# Side-chain substitutions in a nanobody directed at a bacterial DUF2442 domain

A binding site made of β-strands poses a mixed chemical problem, because it presents backbone groups alongside nonpolar and charged side chains. On this target, a bacterial DUF2442 domain-containing protein, leucine and isoleucine lie among lysine, arginine and several amides, all of which a 114-residue nanobody must accommodate. All structures and binding effects here are model predictions, not measurements.

Target sequence: MRTHKVLNITNTKLLDGYRIALSFDDGHQQIVDFTPFLSSSHHPCVRAYLDPSLFAQFDLRHGELVWGDFDLCFPIMDLYNNTLLHDGERLAVA

Starting nanobody: QVQLVESGGGLVQAGGSLRLSCAASGSLSGINVMGWYRQAPGKQRELVAAIISEDLIVYADSVKGRFTLSRDNAKNTVYLQMNSLKPEDTAVYYCNVYARGDYWGQGTQVTVSS

Folding the sequences together gives this model.
């Protein structure tokens, strides 16, 4: 019996700065630039990852991209679609 | 087990052009990212351009609009077309292939004279 939406990240590569290339188990590939997310956050624990050495210490655990002990992670569809900032939703609210 | 053959470097005057190529051979299954990094004396190696697919190409800000990365999937070869070269582009250029890890070329010198 197959699940309808089982997505796992199978490969990661830090390209430079805050850009990571991602491969998914369905063959999809994505490049995500984390700079806009990190720099626009007002949470000190998120902004800490603007330190490049801390940002580089990401890990791939059980198909998920994580930092620390899940201190920073993202919904997999936001990575898949490269939509970490939901600007359209925020613009509609503002 | 991936071997990379780089070519196309050399000496060129500012404003000129060069085309680098990098052909990958060996155990090619799982190649995910191909591209170019460069390292000038006394500086850290930096990304120049990387390609994942025809629609997923990244460039360093310093080379956008001047350099074009392309890939021939049948030959597992990437090409870096470098136009409007500047003296600050002088560096050793390294081909990079990522699969289950990074594979690096031996490097090719690009020198841009003023």

Numbering is sequential along each chain rather than by an antibody convention. Every substitution is in the binder, and the contact partners named belong to the target. Each variant is compared with its parent, the best design so far.

## Serine 53 to valine, tyrosine 59 to leucine and tyrosine 98 to alanine

In CDR2, Ser53 grazes target Gln29 and the Tyr59 backbone hydrogen-bonds to Arg19. In CDR3, Tyr98 bonds to Asn11 and the Thr12 backbone while lying against Lys13. Once these substitutions are introduced, predicted binding becomes weaker. Val53 meets Gln29, but Leu59 has no stable partner and Ala98 keeps only Lys13, so lost hydrogen bonds may be responsible.

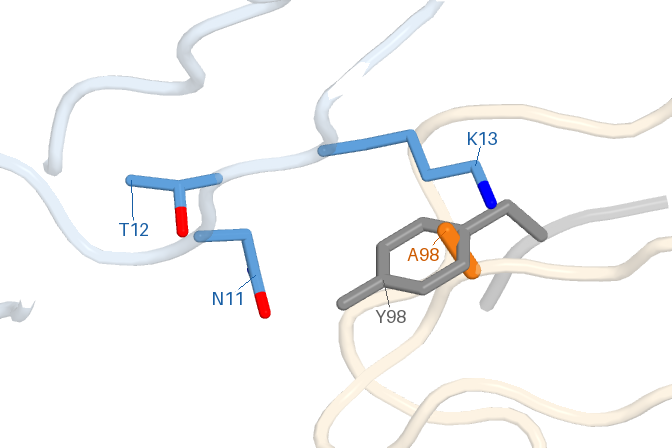
Tyrosine 98 to alanine beside target Asn11, Thr12 and Lys13, with the old side chain gray, the new orange and the target blue. Here and below, any dashes link polar atoms that lie close in one sampled model; some don't hold up in repeat predictions, and the text doesn't count them.

## Asparagine 96 to arginine and tyrosine 98 to asparagine

Both CDR3 residues engage target Lys13, Asn96 by a hydrogen bond and Tyr98 by packing. Under these substitutions, the modelled interface becomes much weaker. No reliable binding geometry emerges, perhaps because arginine brings positive charge toward the lysine just as the ring is removed.

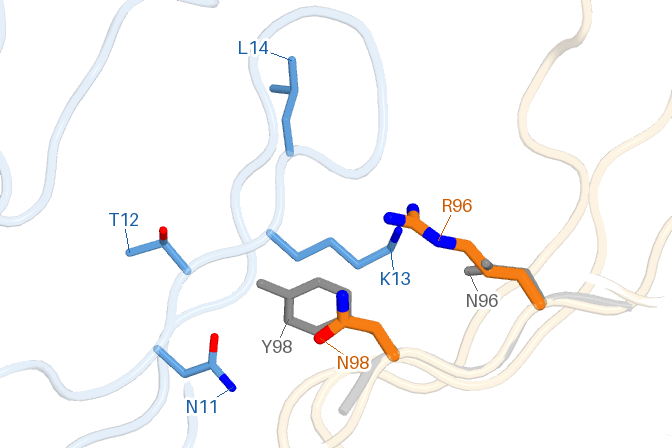
Asparagine 96 to arginine and tyrosine 98 to asparagine, overlaid on the parent's pose near target Asn11 to Leu14.

## Valine 58 to alanine

Val58 of CDR2 rests against target Ile31. The substitution is predicted to be favorable, and this variant becomes the parent. Ala58 only brushes Leu15, Arg19 and Ile31, while binder Leu56 now reaches Ile31 and binder Ala99 loses its backbone bond to Asn11. The smaller side chain may let CDR2 settle more comfortably.

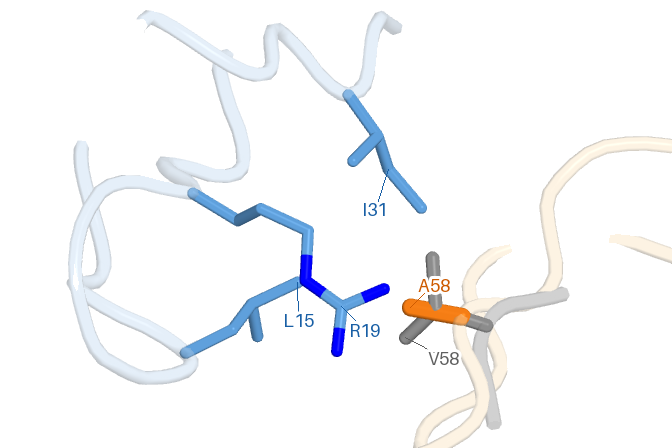
Valine 58 to alanine among target Leu15, Arg19 and Ile31.

## Valine 33 to tyrosine, isoleucine 52 to arginine and tyrosine 59 to glutamate

Val33 of CDR1 touches target Lys13, Ile52 of CDR2 covers Ala21, Gln29 and Ile31, and Tyr59 bonds to Arg19. The binding prediction is greatly weakened relative to the parent. The model cannot place this variant with confidence; added bulk and a charge on a largely nonpolar patch are plausible causes.

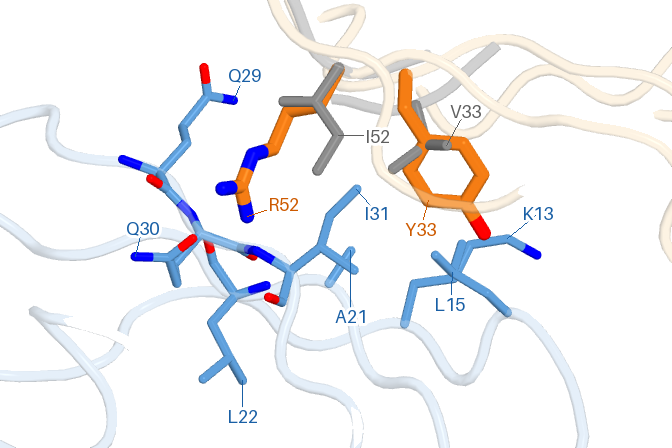
Valine 33 to tyrosine and isoleucine 52 to arginine, overlaid on the parent's pose near target Lys13, Leu15, Ala21 and Gln29 to Ile31.

## Leucine 56 to isoleucine and tyrosine 59 to leucine

Leu56 of CDR2 spans target Gln29, Gln30 and Ile31, and Tyr59 holds Arg19 through its backbone. Introduced into the parent, the pair produces a predicted loss in binding. Leu59 keeps the backbone bond, whereas Ile56 reaches only Ile31. Neighboring contacts also shift, leaving the cause uncertain.

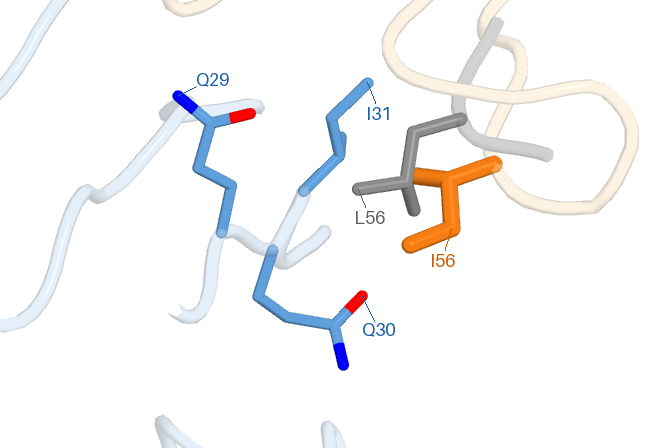
Leucine 56 to isoleucine beside target Gln29, Gln30 and Ile31.

## Alanine 58 to glutamate

Ala58 lightly touches target Leu15, Arg19 and Ile31. Once glutamate is introduced, the nanobody is expected to bind far more weakly. Glu58 forms a salt bridge with Arg19, but it also lies against Leu15. Crowding and the cost of stripping water from a carboxylate probably outweigh the ion pair.

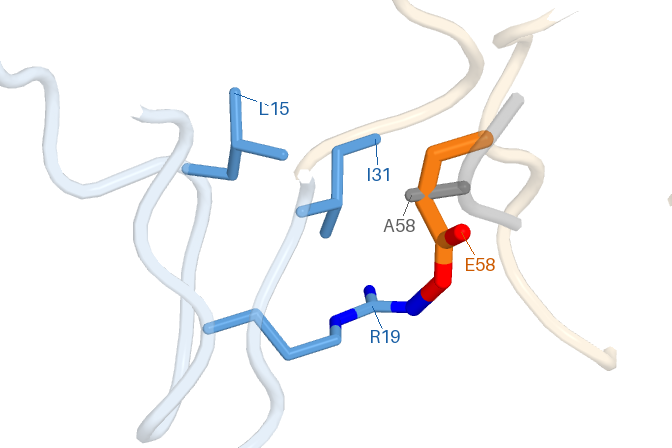
Alanine 58 to glutamate among target Leu15, Arg19 and Ile31.

## Alanine 58 to serine and tyrosine 98 to glycine

Ala58 makes only glancing contacts, while Tyr98 engages target Asn11, Thr12 and Lys13. Under these substitutions, the computed interface becomes weaker. Ser58 bonds to Arg19 and meets Ile31, but Gly98 scarcely reaches Lys13. The missing ring is a likely cause, although serine may contribute.

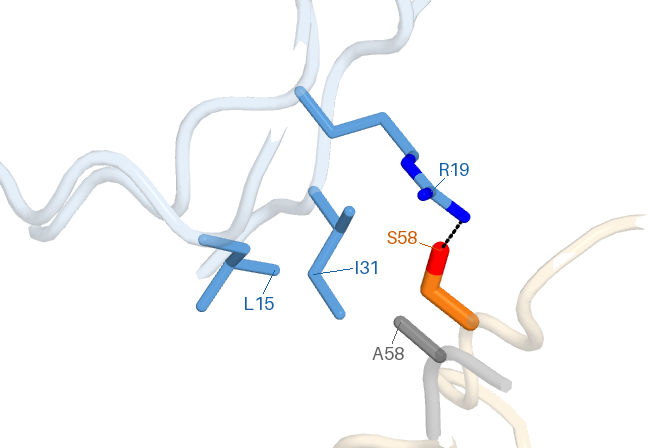
Alanine 58 to serine among target Leu15, Arg19 and Ile31.

## Aspartate 102 to tyrosine

Asp102 of CDR3 forms a salt bridge with target Lys13. The substitution is predicted to be strongly unfavorable. No dependable pose remains, which suggests that pairing the lysine's charge helps anchor the binder, though tyrosine's bulk may also interfere.

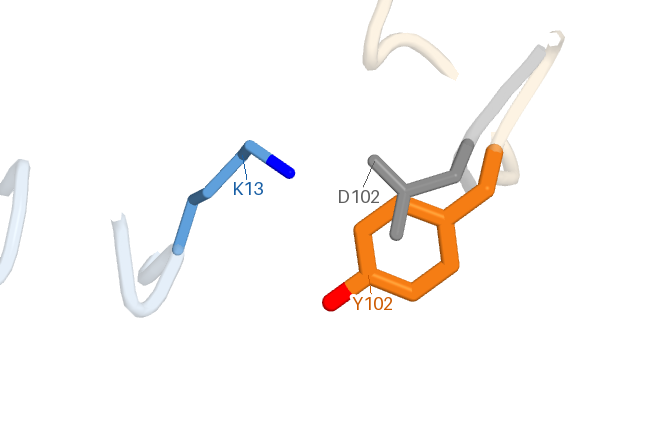
Aspartate 102 to tyrosine, overlaid on the parent's pose beside target Lys13.

## Tyrosine 98 to phenylalanine

Tyr98 hydrogen-bonds to target Asn11 and the Thr12 backbone and leans on Lys13. Predicted binding is essentially unchanged, and the parent is retained. Phe98 contacts all three residues without hydrogen bonds, and binder Ala99 regains its backbone bond to Asn11. The hydroxyl therefore appears dispensable when the ring remains.

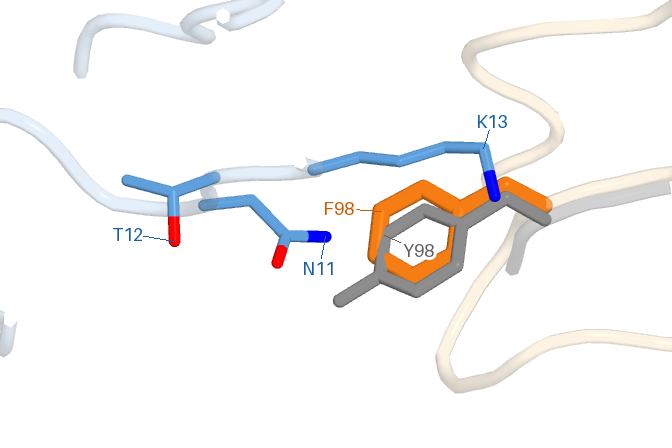
Tyrosine 98 to phenylalanine beside target Asn11, Thr12 and Lys13.

## Isoleucine 52 to tyrosine, asparagine 96 to isoleucine and tyrosine 98 to isoleucine

Ile52 covers target Ala21, Gln29 and Ile31, Asn96 bonds to Lys13, and Tyr98 spans Asn11 to Lys13. Introduced together, the substitutions produce a large predicted loss in binding. The pose becomes uncertain, possibly because CDR2 gains bulk while CDR3 loses polar groups.

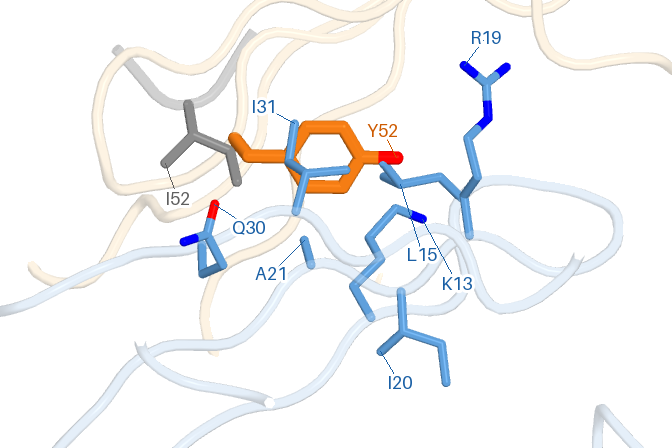
Isoleucine 52 to tyrosine, overlaid on the parent's pose near target Leu15, Arg19, Ala21, Gln30 and Ile31.

## Alanine 50 to isoleucine

Ala50 of CDR2 just reaches target Leu15. Once isoleucine is introduced, modelled binding becomes much weaker. Ile50 presses on Leu15, and binder Ile52 loses Ala21. Although the pairing is hydrophobic, the branched side chain probably needs more room than is available.

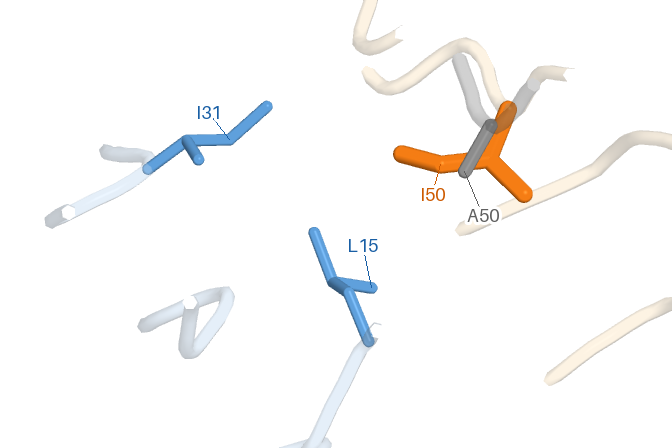
Alanine 50 to isoleucine near target Leu15 and Ile31.

## Asparagine 32 to leucine and leucine 56 to asparagine

Asn32 of CDR1 hydrogen-bonds to target Ser23, and Leu56 lies along Gln29 to Ile31. Under this exchange, the predicted interface becomes stronger, and both substitutions are carried forward. Leu32 nestles among Asn11, Thr12, Ala21, Leu22, Ser23 and Gln29, while Asn56 bonds to Gln30 and still touches target Ile31. The binder's own Ile31 gains a backbone bond to Gln29, although its Asn96 releases Lys13 and its Ile52 leaves Ala21. Broader packing may explain the gain, but neither substitution is tested alone.

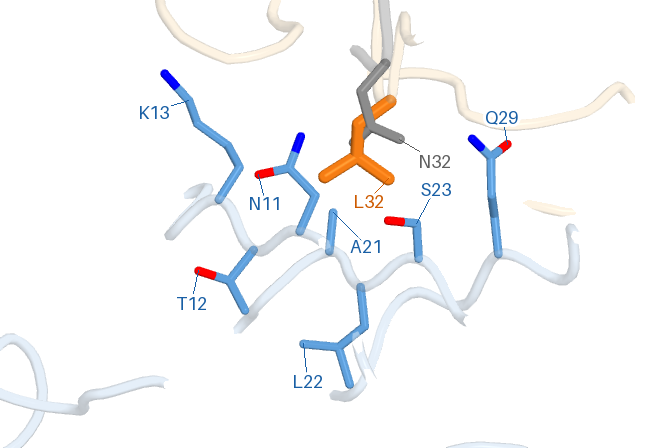
Asparagine 32 to leucine among target Asn11 to Lys13, Ala21 to Ser23, and Gln29.

## Valine 33 to tyrosine

Val33 now sits against target Lys13 and Leu15. Tyrosine here is computed to be strongly unfavorable. It touches the same residues, so the contacts do not explain the loss; the ring may simply be too large.

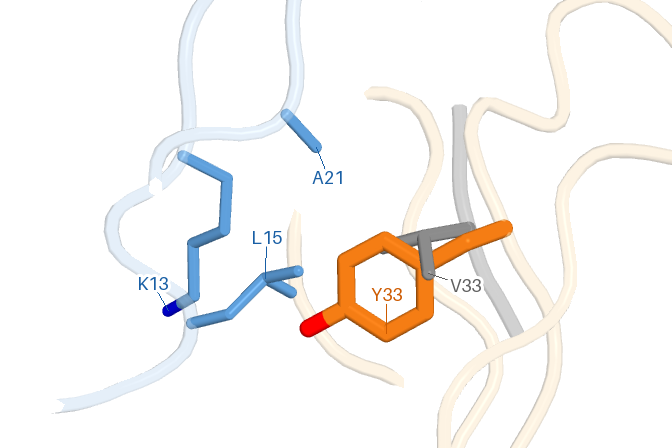
Valine 33 to tyrosine near target Lys13, Leu15 and Ala21.

## Leucine 32 to phenylalanine and isoleucine 52 to tyrosine

Leu32 occupies the patch around target Ala21 and Ser23, and Ile52 lies along Gln29 to Ile31. Predicted binding is greatly weakened relative to the parent. The model finds no convincing arrangement, consistent with one or both rings overfilling the space.

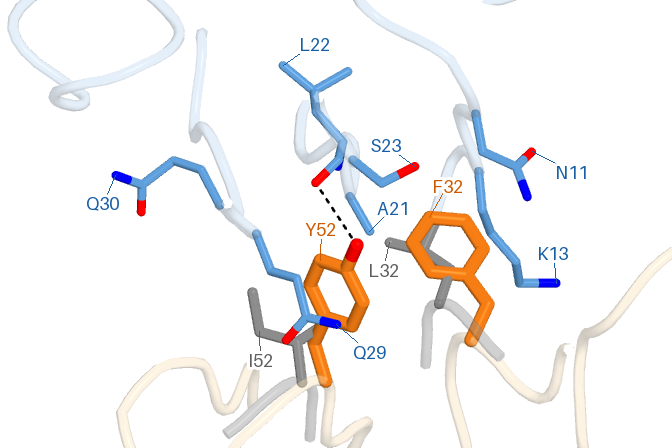
Leucine 32 to phenylalanine and isoleucine 52 to tyrosine near target Asn11, Lys13, Ala21 to Ser23, Gln29 and Gln30.

## Isoleucine 57 to threonine, tyrosine 98 to histidine and alanine 99 to isoleucine

Ile57 of CDR2 grazes target Ile31. Tyr98 now bonds only to the Thr12 backbone while resting on Lys13, and the Ala99 backbone bonds to Asn11. Introduced into the parent, the substitutions produce a predicted gain in binding, and all three are retained. His98 keeps the tyrosine's contacts and adds a bond to Asn11, while Thr57 and Ile99 preserve their predecessors' contacts. Binder Ser53 also gains a backbone bond to Gln29. A compact polar ring may suit this strand, though its share of the gain is unresolved.

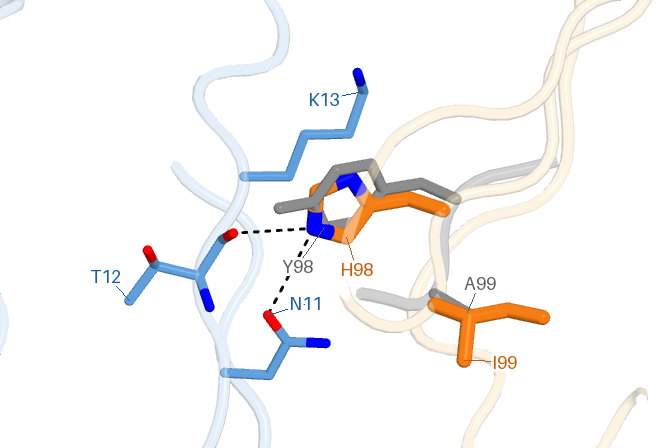
Tyrosine 98 to histidine and alanine 99 to isoleucine beside target Asn11, Thr12 and Lys13.

## Isoleucine 52 to asparagine and alanine 58 to glycine

Ile52 contacts target Gln29 to Ile31, and Ala58 skims Leu15, Arg19 and Ile31. Once both are replaced, expected binding becomes far weaker. No trustworthy pose is obtained, perhaps because CDR2 loses nonpolar surface and gains flexibility.

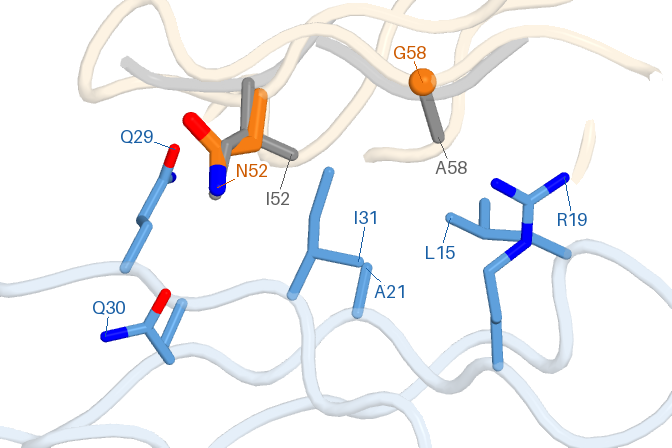
Isoleucine 52 to asparagine and alanine 58 to glycine, overlaid on the parent's pose near target Leu15, Arg19, Ala21 and Gln29 to Ile31.

## What the target asks of a binder

The best design carries Leu32, Asn56, Thr57, Ala58, His98 and Ile99. Its interface is confidently modelled, and it is predicted to bind far better than the starting nanobody.

Final sequence: QVQLVESGGGLVQAGGSLRLSCAASGSLSGILVMGWYRQAPGKQRELVAAIISEDNTAYADSVKGRFTLSRDNAKNTVYLQMNSLKPEDTAVYYCNVHIRGDYWGQGTQVTVSS

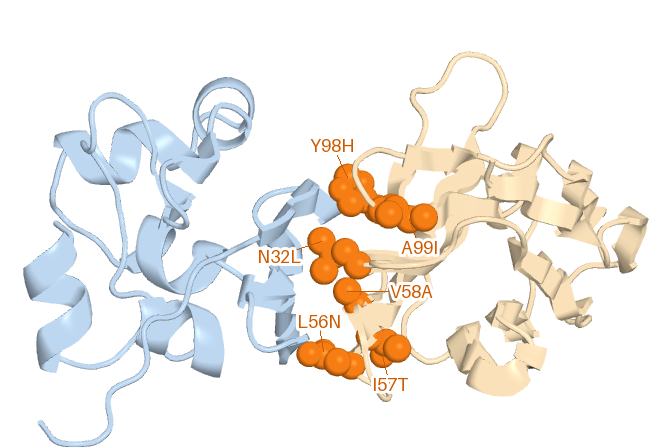
The final complex, with the target pale blue, the binder pale orange and side chains that differ from the start as orange spheres.

The predictions favor aliphatic residues of moderate size across the strands: binder Leu32 around target Ala21 and Ser23, Val33 against Lys13 and Leu15, and Ile52 along Gln29 to Ile31. Near target Leu15, they favor alanine at binder positions 50 and 58. Binder framework residues Tyr37 and Leu47 also meet Leu15, but are never varied.

Around this core, the predictions favor aspartate at binder position 102 to pair with target Lys13, and a ring at 98 along Asn11 to Lys13, with histidine in the best design. Binder Asn56 bonds to target Gln30, and the binder backbone at 31, 53, 59 and 99 supplies further hydrogen bonds.

The changes to avoid are tyrosine at binder position 33 or 102, isoleucine at 50 and glutamate at 58. Replacing Ile52 or removing the ring at 98 also appears risky, although both are seen only in combinations. On this surface, an added contact, even a salt bridge, seems to help predicted binding only where the side chain fits.